User: The target is an ABM domain-containing protein from Archaea.

Target sequence: MNKAHRKPIPARWYTGMEVMIVVEAKVPHARIKEFQAGYASMRGKPRPLGWRQSLLLQDTEDPELHRLSTTWESQDALDKYRRSTNVPVVIALFRSVGVEPKIHVFQIQERLALAD

Starting minibinder: ESVYEVMFEYGNEFWRRFREALREYYEARGEEEEGLSEEELEELAEEYYPVFLAFFRRYWEALSRNLSVEEILELALEAFLEWYSD

Modelled complex:
């Protein structure tokens, strides 16, 4: 410990805003039930620190198109999850049915809720 | 592809490469028989990882049209260690 170099860290590099990850791909029709059941199997499992919400969305015009959203309390919380996880669970789920998903990242700028 | 999508996709690899770079930095200093414990290395890496990510973001924004993720990662690790050692 006493040999460790402790350099002052500059001011915070990003805000504490919530982050939403949307992972999307077309899931082959024959594997849609398997995919959706794989997602549902995560119900009740412990969540990583900072995880807030997830939704699995299926497009109404193209039933193969799925978007899986996950909301994290901050970029820092997401980075901590990514440090400890070789392949994100949501990516692994899409790969389990033979597709490579696209990743989209959003900072949540505003949130309106019924309690507002 | 935005920098945040890259950071999401490669997050575990970036962490492993950062920890390795930090370990090698202290091993190269070779000052005493006592090296950093794994616990000490983990604490330092957790403390400074956000600074490394800030370097990565800056280099990505400047160079992603011309360089691969791996090339930018190497530049960011080098920039971090240069900053850290100064």
């Amino acid at each position: 410990m006493n040999k460790a170099h402790r350099k002052p860290i500059p001011a915070r590099w990003y805000t504490g805003m919530e982050v939403m990850i949307v992972v999307e791909a077309k899931v082959p029709h024959a594997r849609i039930k398997e995919f959706q059941a794989g997602y549902a199997s995560m119900r009740g499992k412990p969540r990583p620190l900072g995880w807030r919400q997830s939704l699995l969305l299926q497009d109404t015009e193209d039933p193969e198109l799925h978007r899986l959203s996950t909301t994290w309390e901050s970029q820092d919380a997401l980075d901590k999850y990514r440090r400890s996880t070789n392949v994100p669970v949501v990516i692994a789920l899409f790969r389990s049915v033979g597709v490579e998903p696209k990743i989209h990242v959003f900072q949540i700028q505003e949130r309106l809720a019924l309690a507002d | 592809e935005s920098v945040y999508e890259v950071m999401f996709e490669y997050g575990n690899e970036f962490w492993r490469r950062f920890r390795e770079a930090l370990r090698e930095y202290y091993e190269a200093r070779g000052e005493e028989e006592e090296g950093l414990s794994e616990e000490e290395l983990e604490e330092l890496a957790e403390e400074y990882y956000p600074v490394f990510l800030a370097f990565f973001r800056r280099y990505w924004e400047a160079l992603s049209r011309n360089l691969s993720v791996e090339e930018i990662l190497e530049l960011a690790l080098e920039a971090f260690l240069e900053w850290y050692s100064d």

Advisor: All structures and binding outcomes here are computational predictions, and none has been measured.

User: What does F8Y do to the binder?

Advisor: Computed binding goes up, and this variant becomes the parent. Like Phe8, Tyr8 in the binder's first helix packs against target Ile21, Leu78, Arg82, Pro88, Ile91 and Ile103, and its backbone hydrogen-bonds to Arg82. The ring still suits this largely hydrophobic pocket, but the added hydroxyl has no evident partner. Elsewhere, binder Glu46 gains contact with target Arg83.

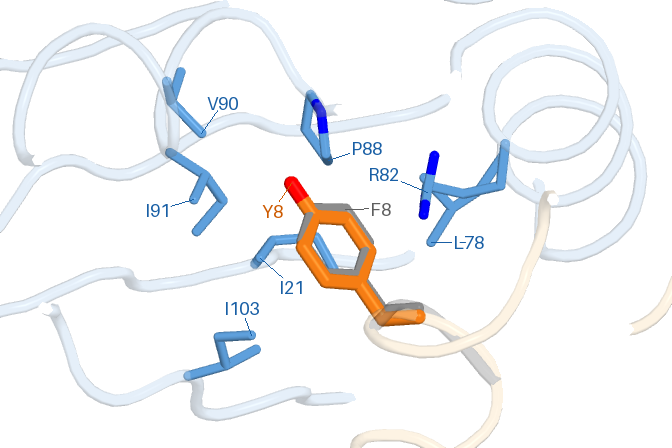
F8Y amid target Ile21, Leu78, Arg82, Ile91 and Ile103, with the old side chain gray, the new one orange and target residues blue. Only one of the repeated predictions is pictured each time, with dashes for its possible hydrogen bonds; only those that persist from model to model count as bonds in the text.

User: What about E43A+Y49L?

Advisor: Computed binding goes down. In the second helix, Glu43 only grazes target Arg6, while Tyr49 rests against target Arg83. Neither replacement holds a steady contact. Losing a ring that can lie along an arginine may be the larger cost, though the edits are not separated.

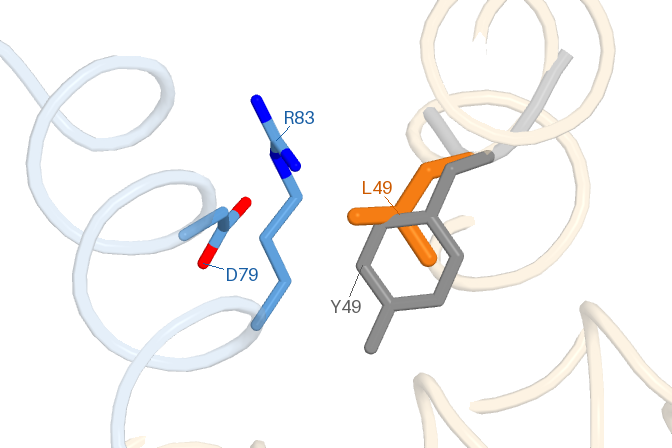
Y49L with target Asp79 and Arg83.

User: And Y10I+E32N?

Advisor: This pair lowers computed binding. Binder position 10 just brushes target Arg82 with either side chain, and loop position 32 has no lasting target contact before or after. The contacts do not explain the drop.

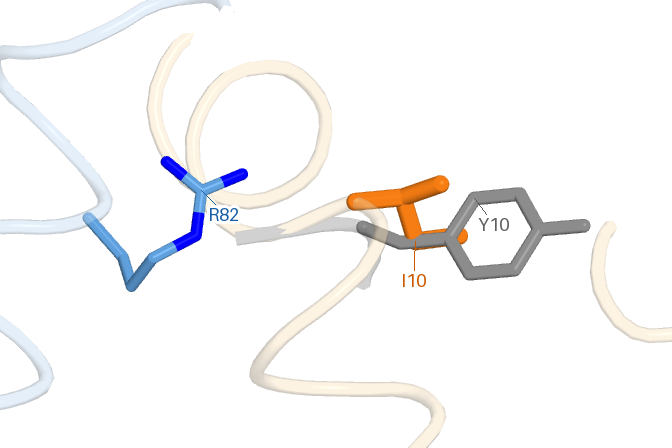
Y10I beside target Arg82.

User: How does N12Q+L44Q fare?

Advisor: Computed binding falls. Binder Asn12 hydrogen-bonds to the backbone of target Arg82 and Arg83 and touches Thr85 and Asn86, whereas Gln12 keeps only the Asn86 contact. Gln44 trades leucine's packing on target Arg6 for contact with Ala4 and a hydrogen bond to the His5 backbone, and binder Glu47 loses its salt bridge to Arg6. Glutamine may be too long at position 12, but either edit could be responsible.

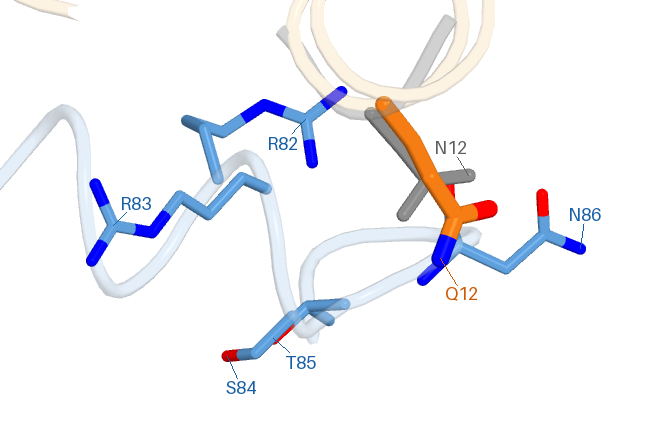
N12Q near target Arg82, Arg83, Thr85 and Asn86.

User: What happens with Y8Q+L44I?

Advisor: Computed binding goes down sharply, and the variant has no reliable predicted placement on the target. In the parent, Tyr8 fills the hydrophobic pocket and Leu44 touches target Arg6. A polar amide is a poor substitute for a buried ring, although Ile44 may also contribute.

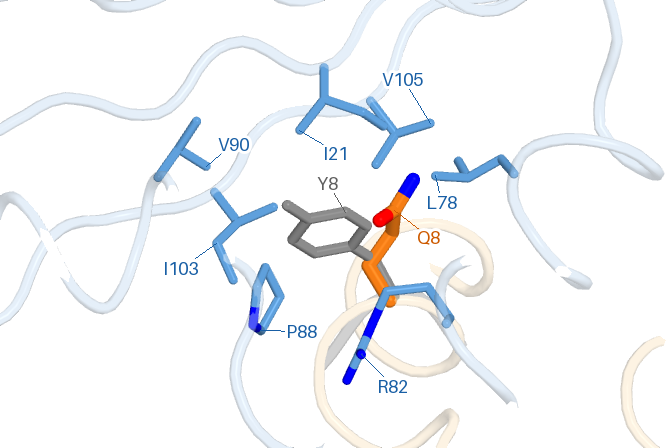
Y8Q overlaid on the parent's pose, with target Ile21, Leu78, Pro88 and Ile103.

User: What about M7L?

Advisor: Computed binding stays about level, so the parent stands. Binder Met7 skims target Gln75 and Asp79, while Leu7 skims Tyr14. A few contacts elsewhere lapse, but this marginal position seems to accept either hydrophobic side chain.

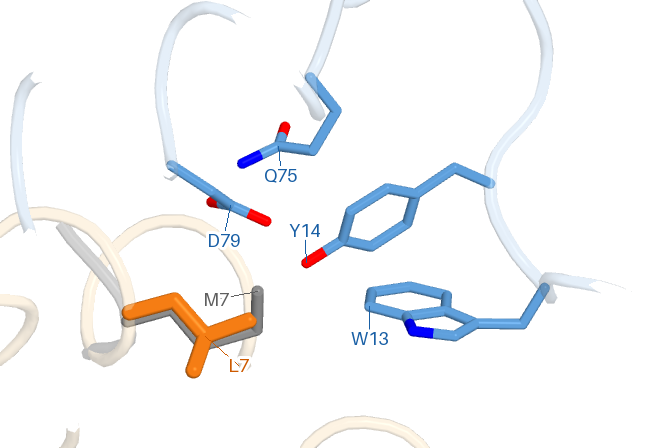
M7L near target Tyr14, Gln75 and Asp79.

User: And L36I?

Advisor: There is little change in computed binding, and the edit is not kept. Leu36, in a binder loop, touches target Asn2, and Ile36 lets go of it. That contact appears dispensable.

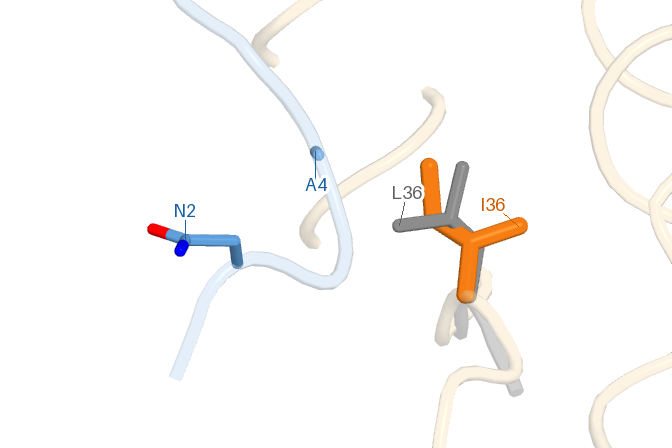
L36I with target Asn2 and Ala4.

User: What does Y8M do?

Advisor: Computed binding plunges, leaving no dependable model of the complex. This time the loss of binder Tyr8 is isolated. Methionine is hydrophobic but slender and flexible, so the pocket around target Ile21, Leu78 and Ile103 probably needs the broad, rigid ring that phenylalanine and tyrosine share.

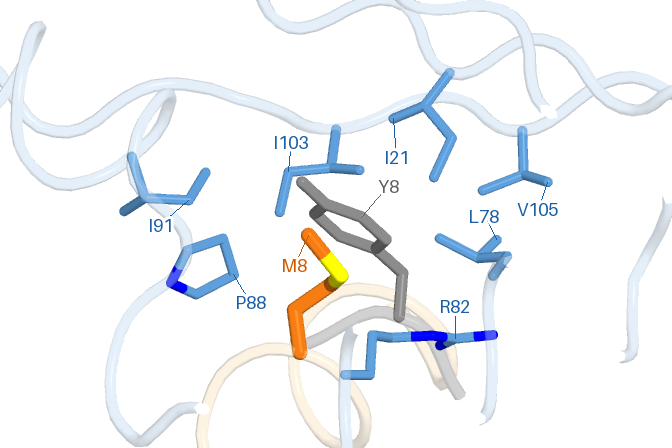
Y8M among target Ile21, Leu78, Ile91 and Ile103.

User: How about G11D?

Advisor: It sends computed binding far down, and the binder's position becomes uncertain. Gly11 lies in the first helix, lightly touching target Arg82 and Arg83. Aspartate might seem a natural partner for arginines, but there may be no room for a side chain, and target Asp79 could repel it.

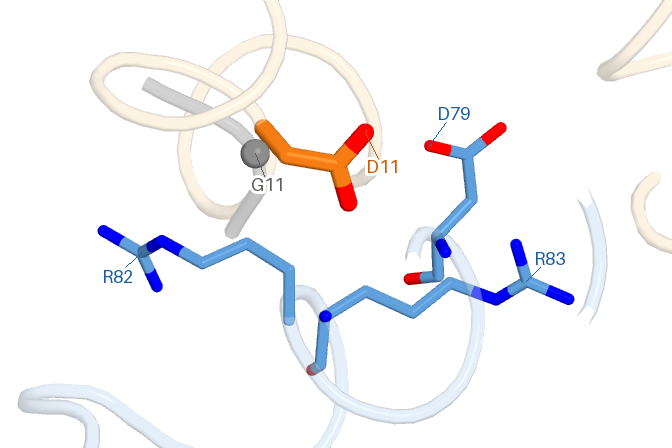
G11D near target Asp79, Arg82 and Arg83.

User: And Y49E?

Advisor: Computed binding goes down. Glu49 replaces tyrosine's packing on target Arg83 with salt bridges to Arg82 and Arg83. Meanwhile, binder Tyr4 loses target Gln75, and binder Glu5 loses His104 and Val105. Binder Glu9 pairs with target Arg95 but also nears the like-charged Glu100. Together with the leucine variant, this suggests that the ring at position 49 is worth more than exposed charge pairs.

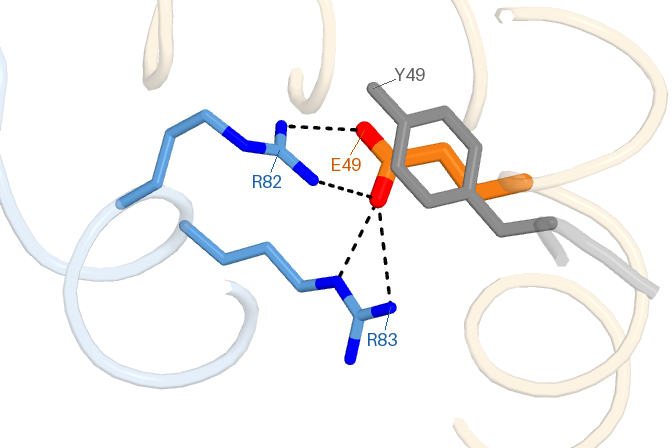
Y49E with target Arg82 and Arg83.

User: What about Y26M?

Advisor: Computed binding holds roughly steady, and the parent keeps Tyr26. That tyrosine, in the first helix, leans on target Ala4, while Met26 leans on His5. The target's N-terminal stretch seems able to accommodate either.

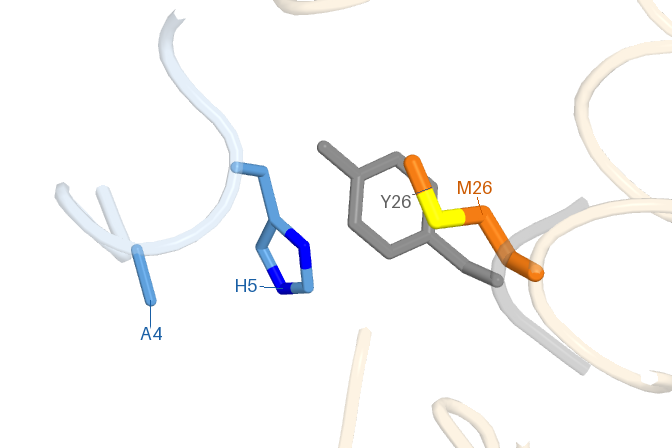
Y26M beside target Ala4 and His5.

User: How does E5M turn out?

Advisor: Down goes computed binding. Binder Glu5 lies along a target strand, touching Ile103, His104 and Val105, but Met5 reaches only Ile103. Binder Leu53 also loses target Asp79. A polar tip may suit this strand edge better than a hydrophobic one.

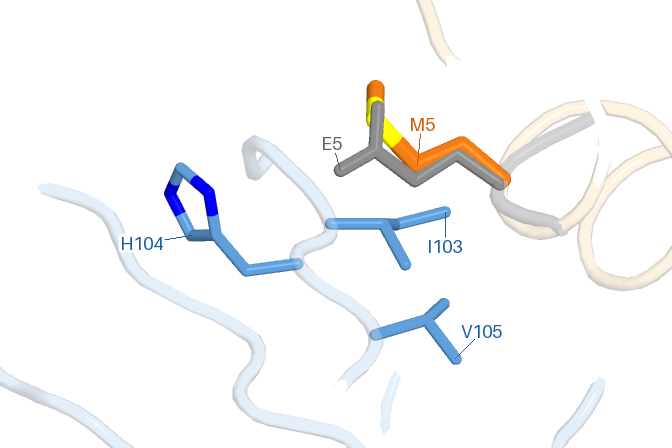
E5M along target Ile103, His104 and Val105.

User: And Y10Q+W83F?

Advisor: Computed binding drops steeply, with no trustworthy arrangement of the two chains. In the parent, Tyr10 hardly meets target Arg82, while Trp83 in the third helix packs against target Lys7 and hydrogen-bonds to it through the backbone. Both edits remove bulk that might support the binder's fold. Both variants lacking Tyr10 fare worse, but neither isolates it.

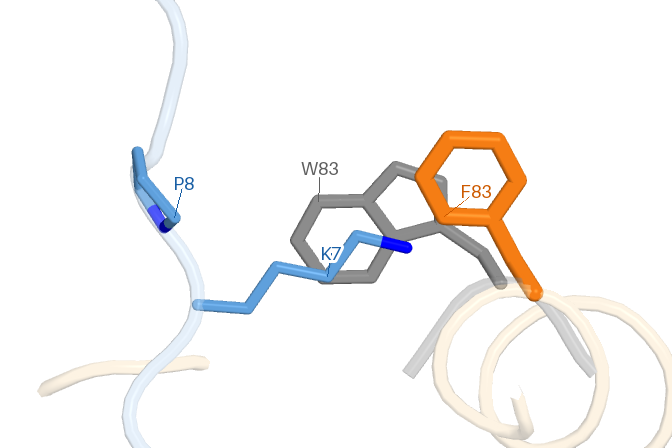
W83F superimposed on the parent's pose, with target Lys7 and Pro8.

User: What does V51A do?

Advisor: Computed binding goes up, making this the new parent. Ala51 in the second helix touches target Ile9 and Trp13, just as valine does. Binder Trp83 now reaches Trp13 too, and binder Arg57 hydrogen-bonds to the Trp13 backbone, although contacts with target Ala4 and Arg83 lapse. The smaller side chain may let the target's loop settle closer.

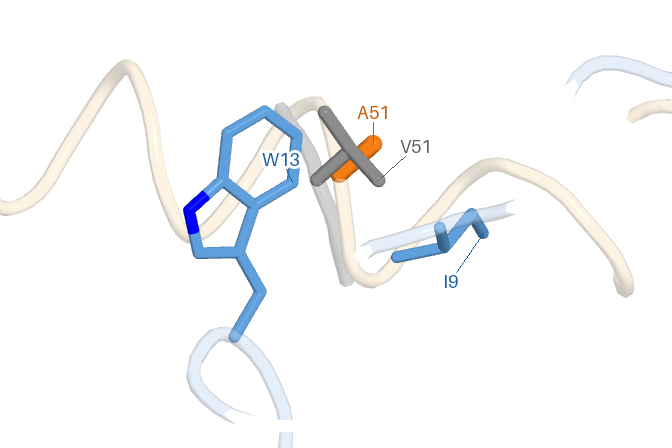
V51A against target Ile9 and Trp13.

User: What about F14L+P50V?

Advisor: Computed binding rises, and both edits carry forward. Binder position 14 has no steady target contact either way. Pro50 touches target Tyr14, and Val50 adds Ile9, which binder Ala51 gives up. Valine offers a hydrophobic surface and restores a backbone NH within the second helix. Either could help, though a contribution from Leu14 cannot be excluded.

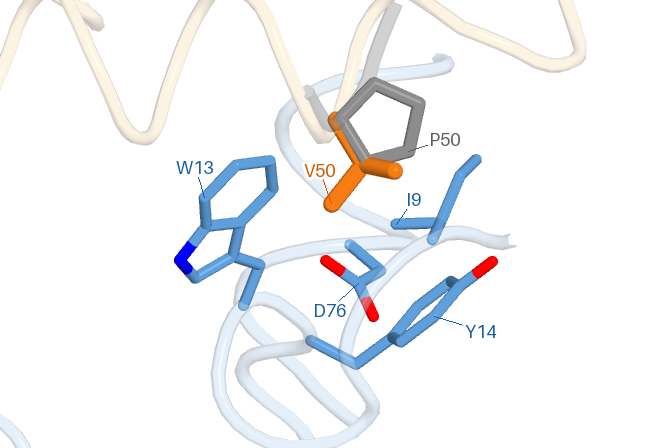
P50V with target Ile9, Trp13 and Tyr14.

User: And E9R+L53A?

Advisor: The pair brings computed binding down. Binder Glu9 has only glancing contact with target Arg82 and Ile103. Arg9 packs on Ile103, forms a salt bridge with Glu100 and hydrogen-bonds to Arg82 and the Pro101 backbone, but sits near the positive Arg95. Ala53 loses most of leucine's contact with target Asp79, which binder Arg57 now pairs with instead of bonding to Trp13. Repulsion or lost packing may outweigh the new bonds.

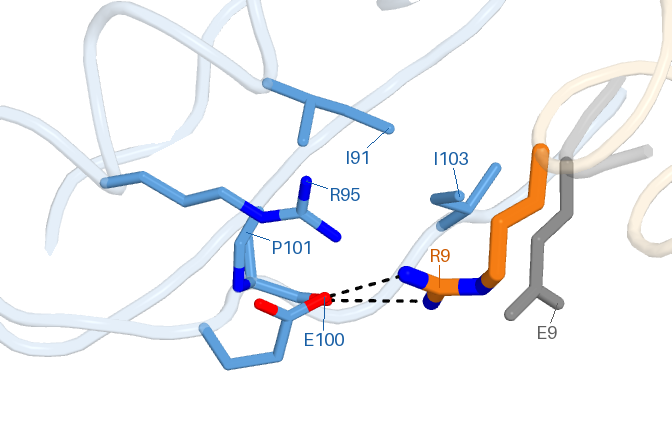
E9R near target Arg95, Glu100, Pro101 and Ile103.

User: How does L44Y fare?

Advisor: Computed binding is essentially unchanged, so Leu44 stays. In the current parent it touches target Ala4, whereas Tyr44 packs against Lys3 and hydrogen-bonds to its backbone. One contact with the target's N-terminal stretch seems to substitute for another.

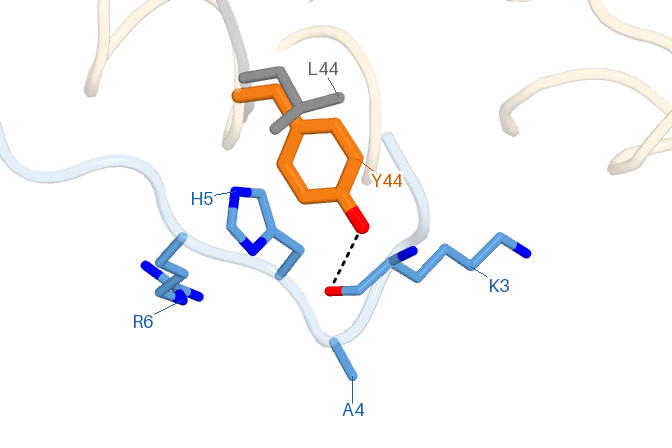
L44Y beside target Lys3, Ala4, His5 and Arg6.

User: What happens with E9L+E46D?

Advisor: Computed binding goes up, and this variant becomes the parent. Unlike the loosely placed Glu9, Leu9 packs against target Ile91 and Ile103, extending the hydrophobic patch beside binder Tyr8, and its backbone hydrogen-bonds to Arg82. Asp46 turns glutamate's simple contact with target Arg83 into a salt bridge. Both changes make chemical sense, so neither can take sole credit. The gain comes despite binder Glu5 losing target His104 and Val105.

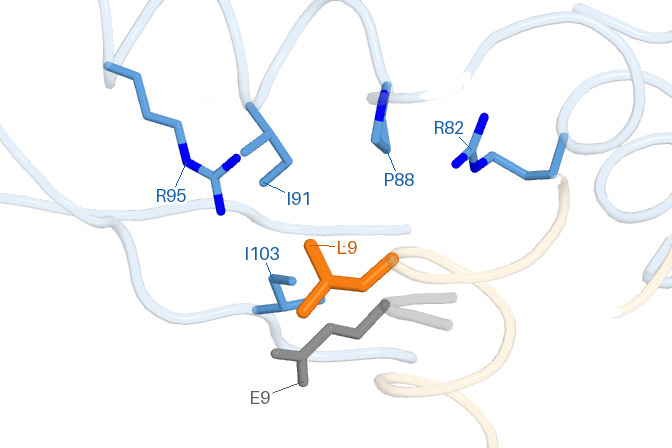
E9L with target Arg82, Ile91, Arg95 and Ile103.

User: Which design is best overall, and what does this target want?

Advisor: The best carries F8Y+E9L+F14L+E46D+P50V+V51A. Its computed binding is far above that of the starting design, and its interface is predicted with confidence.

Final sequence: ESVYEVMYLYGNELWRRFREALREYYEARGEEEEGLSEEELEELADEYYVAFLAFFRRYWEALSRNLSVEEILELALEAFLEWYSD

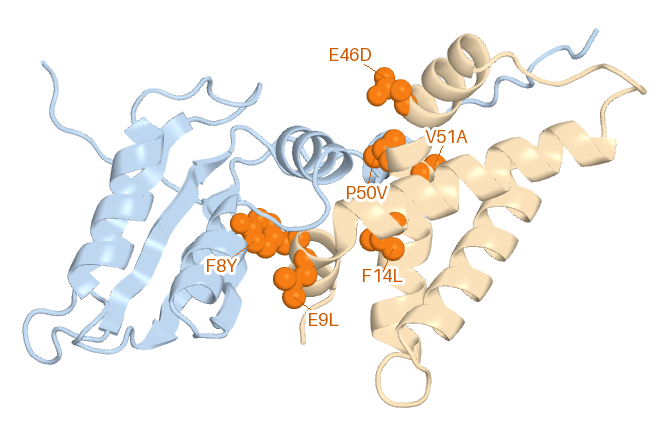
The final complex, with the target pale blue, the binder pale orange and side chains that differ from the start as orange spheres.

The predictions favor an aromatic anchor at binder position 8, preferably tyrosine, in the pocket formed by target Ile21, Leu78, Pro88, Ile91 and Ile103. Nearby, they favor glutamate over methionine at position 5 and glycine over aspartate at 11. Leu9 beside the pocket and Asn12 against the target's backbone also look suitable, though both are judged only from paired edits.

In the second helix, they favor Tyr49 against target Arg83, with Asp46 as a plausible charge partner, and compact hydrophobic residues at 50 and 51 facing target Ile9, Trp13 and Tyr14. Binder Tyr10, Leu53 and Trp83 are more tentatively worth keeping, while positions 7, 26, 36 and 44 each tolerate a conservative or hydrophobic swap.

The predictions argue against removing the ring at position 8, crowding position 11, or giving up close packing for extra salt bridges.